# Substitutions in a minibinder against small ribosomal subunit protein uS10c

The target was small ribosomal subunit protein uS10c.

Target sequence: MVRPLNDFHEAKVRIKLSSYSASLLNLSCNNVLQSIKESNTSVKGPVFLPTRRRVYCVLRSPHVNKDSREHFEIRSHFRIIDISSCSSETIEMLMRLDLPTGVNIEIKT

Starting binder sequence: SGEDEAMVRELKRRLRGALRAAQRLYRKHGSPLALKFIGYVERALEVNELNELMTRHNHVMAIFPLIEGLVEQQ

This is the structural model for those sequences.
């Protein structure tokens, strides 16, 4: 038996935003939430996922003792926003999003 | 640079593939949403700067499966 009162379970959309810049990611996340306010769609989130860290070890200079290494860290930041429905209005909102360069978007259902 | 030029050509090739797929979807179902998406992809193809084109390309590829799923449920 299908109940129209519970469309949330039939058309769940998950938006995953990622960036090397936490400030760009926060800005983009706010833009997405602002766009959702313009539509009549319930939202869950944003969820702050753990920052992924990659550490690289490089020599400070050629011909120096290997014990003179430098360590560099690259951080990737992640946010998740869940939208309760996937209607034509929702997709039109997604097409209107203005994400800055450096922010990656993935959308899953 | 030549590497940037090659990447732009590849991204546009992928976008033109997405455009053809969206056009087939529109011809099969007649959805106004597919028509709007066709326009969206056409605007992305107008971009020539690599970083902006990459952003537009990723956006197109994220949205198309949603449109395909919604339209085919009709």
């Amino acid at each position: 038996m299908v109940r129209p009162l519970n469309d949330f379970h039939e058309a769940k959309v998950r938006i995953k935003l990622s960036s090397y810049s936490a400030s760009l990611l926060n800005l983009s996340c706010n833009n997405v939430l602002q766009s959702i306010k313009e539509s009549n769609t319930s939202v869950k989130g944003p969820v702050f996922l753990p920052t992924r860290r990659r550490v690289y070890c490089v020599l400070r200079s050629p011909h120096v003792n290997k014990d003179s290494r430098e360590h560099f860290e690259i951080r990737s930041h992640f946010r998740i926003i869940d939208i309760s429905s996937c209607s034509s209005e929702t997709i039109e909102m997604l097409m209107r999003l203005d994400l800055p360069t450096g922010v990656n978007i993935e959308i899953k259902t | 640079s030549g590497e940037d030029e090659a990447m732009v050509r590849e991204l546009k090739r992928r976008l033109r593939g997405a455009l053809r797929a969206a056009q087939r979807l529109y011809r099969k179902h007649g959805s106004p949403l597919a028509l709007k998406f066709i326009g969206y992809v056409e605007r992305a193809l107008e971009v020539n700067e690599l970083n902006e084109l990459m952003t537009r390309h990723n956006h197109v590829m994220a949205i198309f499966p949603l449109i395909e799923g919604l339209v085919e449920q009709q």

All structures and effects on binding were computed, and none was measured in an experiment.

## Round 1: I63→V/L66→A

For I63→V/L66→A, predicted binding moved sharply downward from the starting design, which remained the baseline. On the binder's third helix, I63 had rested against target L94 and M95, and L66 against target I91 and I107. The variant could not be placed reliably on the target. Shortening both side chains probably left this hydrophobic surface poorly covered, although their effects were not separated.

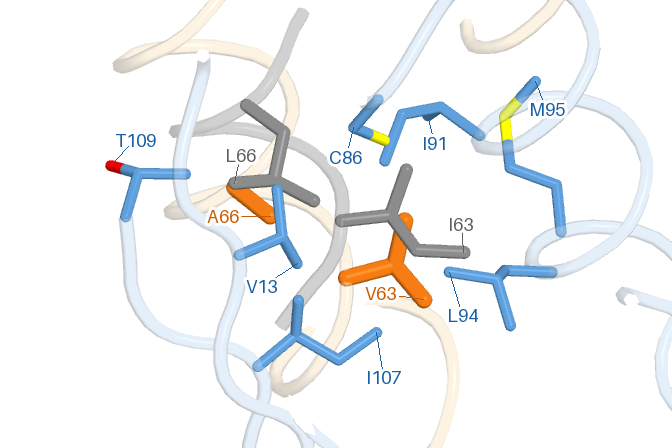
I63→V/L66→A near target I91, L94, M95 and I107, with old side chains in gray, new ones in orange and target residues in blue. Throughout, dashed lines are the polar contacts of just the one model drawn; the text goes by what most predictions agree on, which may be fewer bonds.

## Round 2: Y40→M/I63→Y

The binder with Y40→M/I63→Y was predicted to underperform the baseline and was set aside. Both original residues had touched target M95, Y40 from the second helix and I63 from the third. No dependable bound arrangement emerged for the variant. A tyrosine at 63 may have been too bulky to sit against target L94 and M95, but this round could not assign the loss to either substitution.

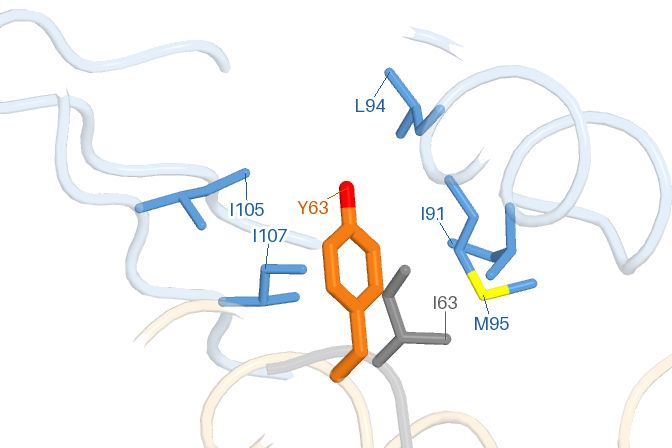
I63→Y with target I91, L94, M95, I105 and I107.

## Round 3: L33→Y/K36→W

Carrying L33→Y/K36→W, the modelled complex appeared far less stable than the baseline. On the second helix, binder L33 had lain against target S88 and I91, while K36 had formed a salt bridge with target E92. The variant's position on the target was uncertain. Tryptophan cannot supply lysine's positive charge, and two large rings may also have crowded this face of the helix.

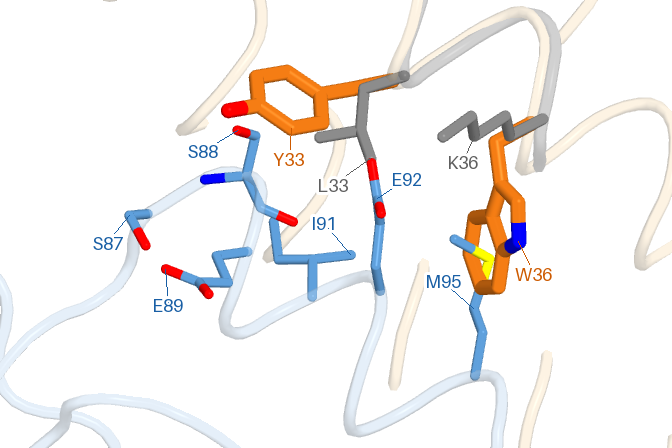
L33→Y/K36→W laid onto the earlier design's pose, with target S88, I91, E92 and M95.

## Round 4: T55→H

With T55→H, the direction of predicted binding was downward. Binder T55, on the third helix, had only grazed target L99 and T101, yet its replacement left no well-defined complex. Such light contacts did not explain the loss, though an imidazole ring may have needed more room than this target loop allowed.

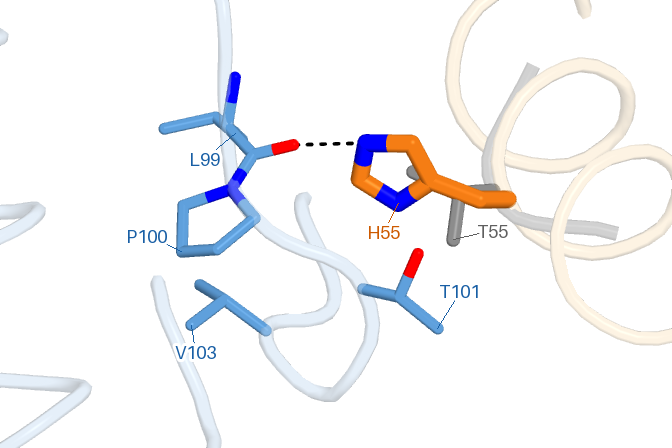
T55→H beside target L99, P100, T101 and V103.

## Round 5: E52→D

The binder with E52→D roughly matched the baseline in predicted binding, and the substitution was not retained. Binder E52 had made marginal contact with target T101, and the shorter aspartate had no consistent partner on the target. Keeping the charge while trimming a peripheral side chain seemed to matter little.

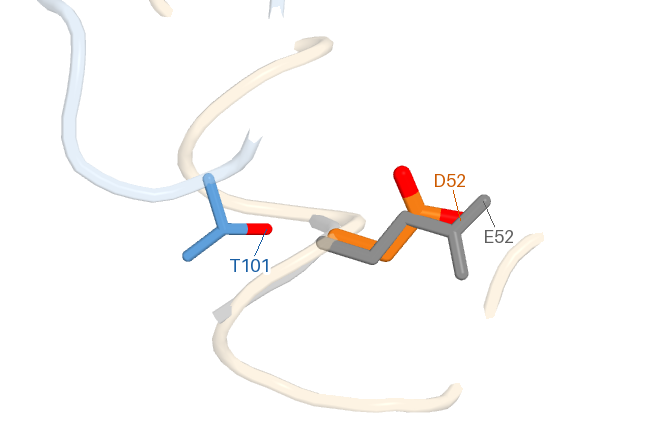
E52→D with target T101.

## Round 6: E52→Y/H59→Y

With E52→Y/H59→Y, the computed complex appeared less stable than the baseline. Binder Y52 settled against target T101. Where binder H59 had touched target I105, Y59 also reached L94 and I107 and hydrogen-bonded to the L94 backbone. Elsewhere, however, binder N58 lost its hydrogen bond to target N104, and binder I63 and L66 lost contact with target L94 and I107, respectively. The larger rings seem to have gained their contacts at the expense of their neighbours.

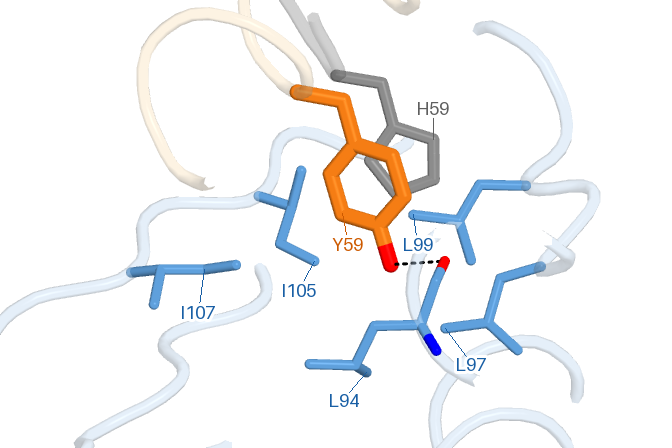
H59→Y among target L94, L97, L99, I105 and I107.

## Round 7: K36→N

K36→N shifted predicted binding downward. The lysine's packing and salt bridge with target E92 gave way to a hydrogen bond from asparagine, and binder L33 came into contact with E92. A short, neutral amide was apparently a poor exchange for a long, positively charged side chain facing a carboxylate.

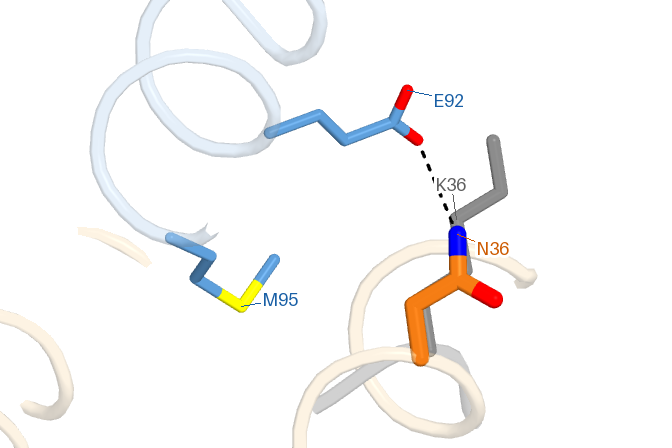
K36→N with target E92 and M95.

## Round 8: E52→R/L66→R

The binder with E52→R/L66→R was predicted to fall far short of the baseline. Binder E52 had scarcely reached target T101, whereas L66 had been seated on target I91 and I107. No reliable binding geometry was obtained. Placing a charged guanidinium group against those isoleucines was the likelier cause, although neither arginine was tested alone.

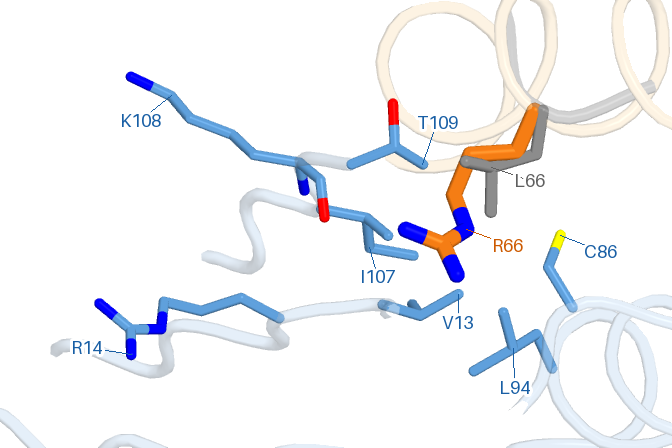
L66→R laid onto the earlier design's pose, with target V13, R14, C86, L94 and I107.

## Round 9: K36→H

Carrying K36→H, the predicted complex appeared less stable than the baseline, which was still the starting design. The histidine's contacts could not be established with confidence. Histidine is shorter than lysine and mostly uncharged at neutral pH, so this result, like that for asparagine, suggested that the salt bridge to target E92 mattered.

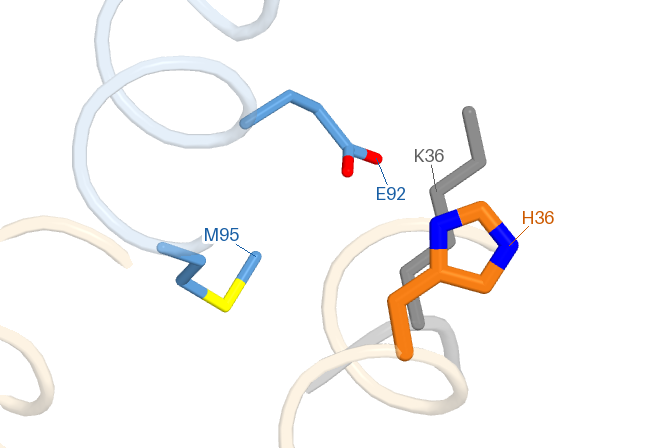
K36→H with target E92 and M95.

## Round 10: I67→V/Q73→S

For I67→V/Q73→S, predicted binding moved upward, and the variant became the baseline. Binder I67 had pressed against target I91, which the smaller valine only brushed. Neither glutamine nor serine at binder position 73 kept a lasting contact with the target. The contacts therefore did not explain the gain, and neither substitution could be credited individually.

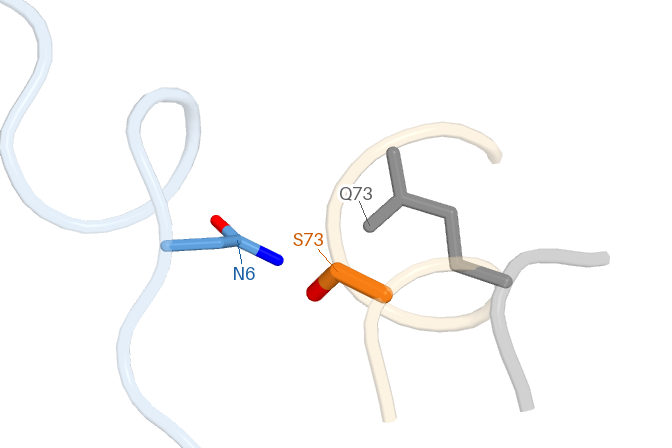
Q73→S with target N6.

## Round 11: L33→F/H59→F

The binder with L33→F/H59→F was predicted to underperform the new baseline by a wide margin. Binder L33 had contacted target S88 and I91, and H59 had lain against target L99 and I105. The variant found no convincing placement. Each position had now received both tyrosine and phenylalanine in unfavorable variants, which suggested limited room for these rings, though a second substitution was present every time.

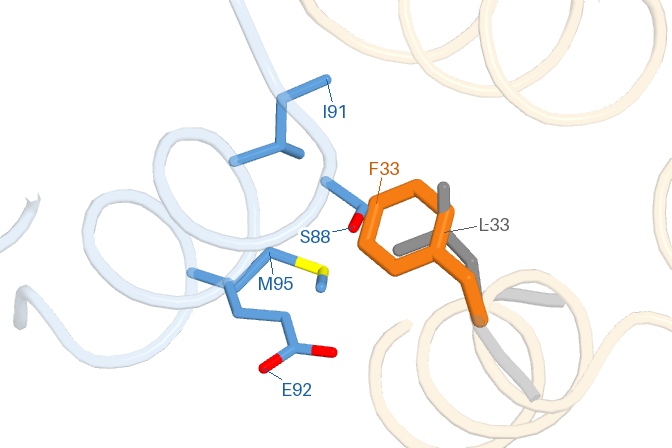
L33→F with target S88, I91, E92 and M95.

## Round 12: I63→V/L70→Y

Carrying I63→V/L70→Y, the modelled complex appeared far more stable than the baseline, and both substitutions were carried forward. Binder V63 preserved the contacts with target L94 and M95. Y70 kept the leucine's contacts with target F8, S87, S88 and I91 and extended to H9. Binder L33 also gained target E92 and M95, and binder H59 formed a hydrogen bond to the backbone of target L94.

A tyrosine plausibly suited this mixed patch, offering a broad ring to the nonpolar residues while tolerating polar surroundings, but the gain belonged to the pair. Because valine was acceptable at 63 here, L66→A became the more probable source of the loss in round 1.

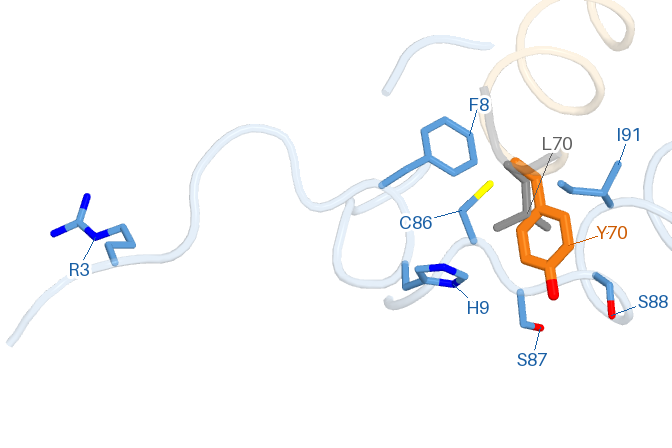
L70→Y with target F8, H9, S87, S88 and I91.

## Round 13: T55→Q/Y70→K

T55→Q/Y70→K sent predicted binding downward. In the baseline, binder T55 had rested on target T101 and hydrogen-bonded to the G102 backbone. Q55 instead lay against target L99 and bonded to the backbone of L99, P100 and V103. Binder K70 retained target S87 and I91 but gave up F8, H9 and S88. Binder L33 also parted from target E92 and M95, and binder H59 from target L99. The new hydrogen bonds apparently did not offset the lost packing.

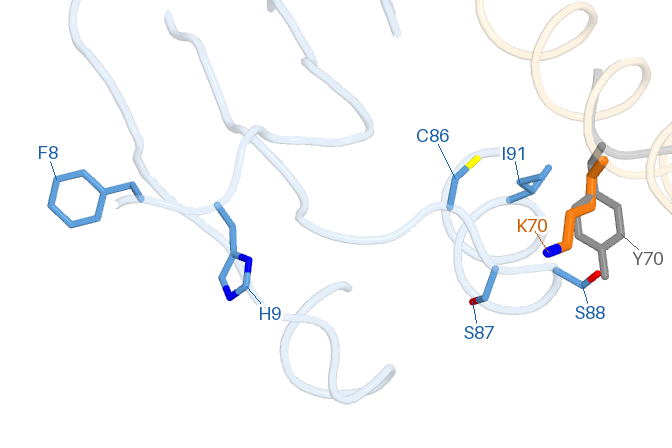
Y70→K with target F8, H9, S87, S88 and I91.

## Round 14: Y70→R

The binder with Y70→R was predicted to bind far more weakly than the baseline. Arginine touched only target I91, leaving behind the tyrosine's other partners, F8, H9, S87 and S88. This single substitution isolated position 70 and supported the inference that a flat aromatic ring covered the patch better than a flexible, charged chain.

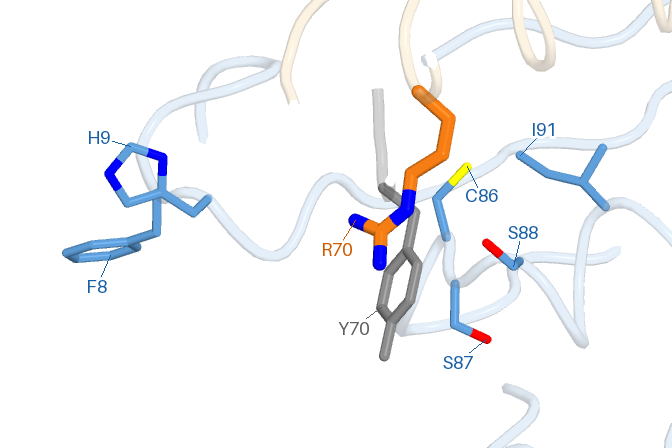
Y70→R with target F8, H9, S87, S88 and I91.

## Round 15: N51→Y/L66→F

With N51→Y/L66→F, the computed complex appeared much less stable than the baseline. Binder position 51 only skimmed target T101, before and after. F66 kept the leucine's contacts with target C86, I91 and I107 and added F8, V13, K108 and T109, while binder L33 lost target M95. These contacts did not readily explain so large a decline. The ring may have overfilled a site suited to leucine, but an effect of Y51 could not be excluded.

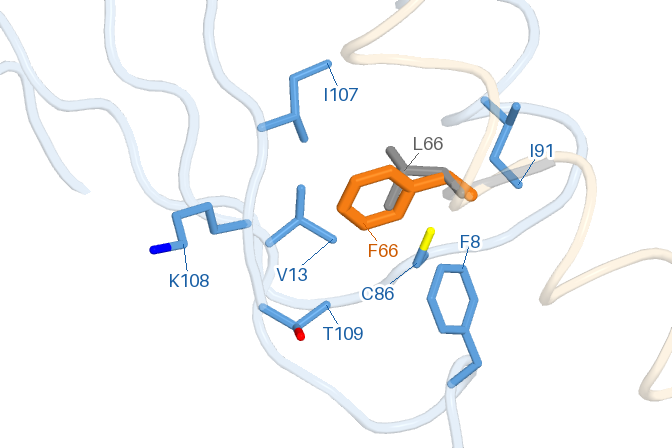
L66→F among target F8, V13, C86, I91, I107, K108 and T109.

## Round 16: Y40→M

With Y40→M, the direction of predicted binding was upward, and this variant became the baseline. Binder Y40 had by now been making only glancing contact with target M95, whereas methionine packed against it. A flexible, nonpolar side chain may have adapted better to that surface. The result also pointed to I63→Y as the liability in round 2, although the surrounding sequence had since changed.

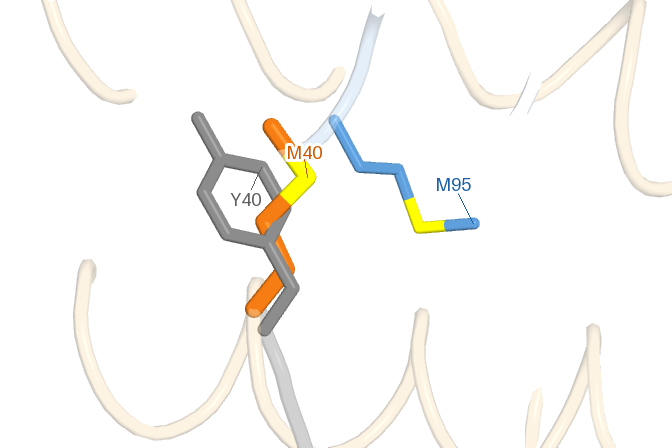
Y40→M with target M95.

## Round 17: G2→E

The binder with G2→E was predicted to bind about as well as the baseline, which was kept. Position 2 lay on the binder's first helix, and neither residue there engaged the target consistently, in keeping with the neutral outcome.

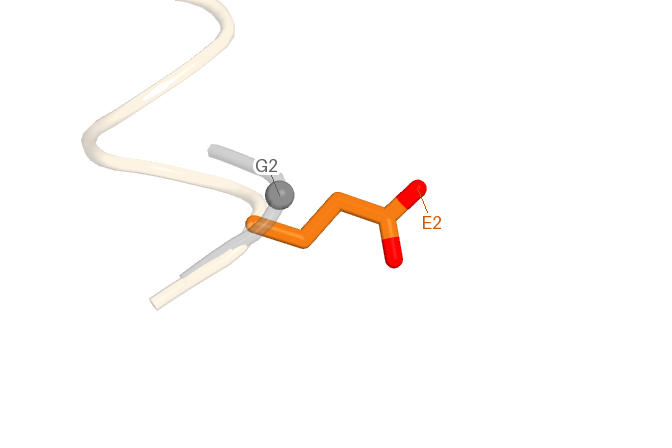
G2→E, with no target residue close enough to be drawn.

## The design carrying Y40→M/I63→V/I67→V/L70→Y/Q73→S

The best design overall came from round 16 and included the substitutions retained in rounds 10 and 12. Its predicted binding was far better than that of the starting design, and its interface was modelled with confidence.

Final binder sequence: SGEDEAMVRELKRRLRGALRAAQRLYRKHGSPLALKFIGMVERALEVNELNELMTRHNHVMAVFPLVEGYVESQ

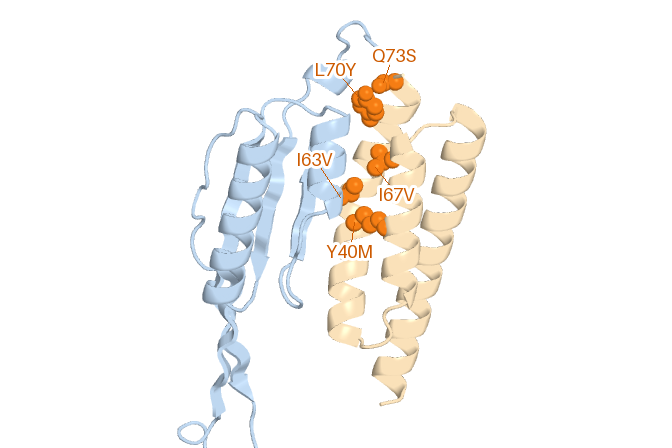
The whole final complex, with the target in pale blue, the binder in pale orange and side chains that differ from the start as orange spheres.

## What the predictions favored

The predictions favored a binder whose second and third helices covered the target's hydrophobic surface around I91, L94, M95, I105 and I107, mostly with nonpolar side chains of modest size. Binder L33, F37 and M40 gathered around target M95, while binder A62 met target I105 to I107, V63 met target L94, and L66 met target C86, I91 and I107. At binder position 70, the preferred residue was a tyrosine spanning target F8, S87, S88 and I91.

Polar contacts bordered this core. Lysine was favored at binder position 36, opposite target E92. Binder T55, R56 and H59 hydrogen-bonded to the target backbone at G102, L99 and L94, respectively, and binder N58 bonded to target N104.

Single substitutions argued against asparagine or histidine at binder position 36, histidine at 55 and arginine at 70. Paired substitutions argued, less firmly, against alanine, arginine or phenylalanine at 66, tyrosine or phenylalanine at 33 and 59, tyrosine at 63 and lysine at 70. Extra contacts alone did not ensure better predicted binding, and the favored side chains were those that fitted their own sites while leaving neighbouring interactions intact.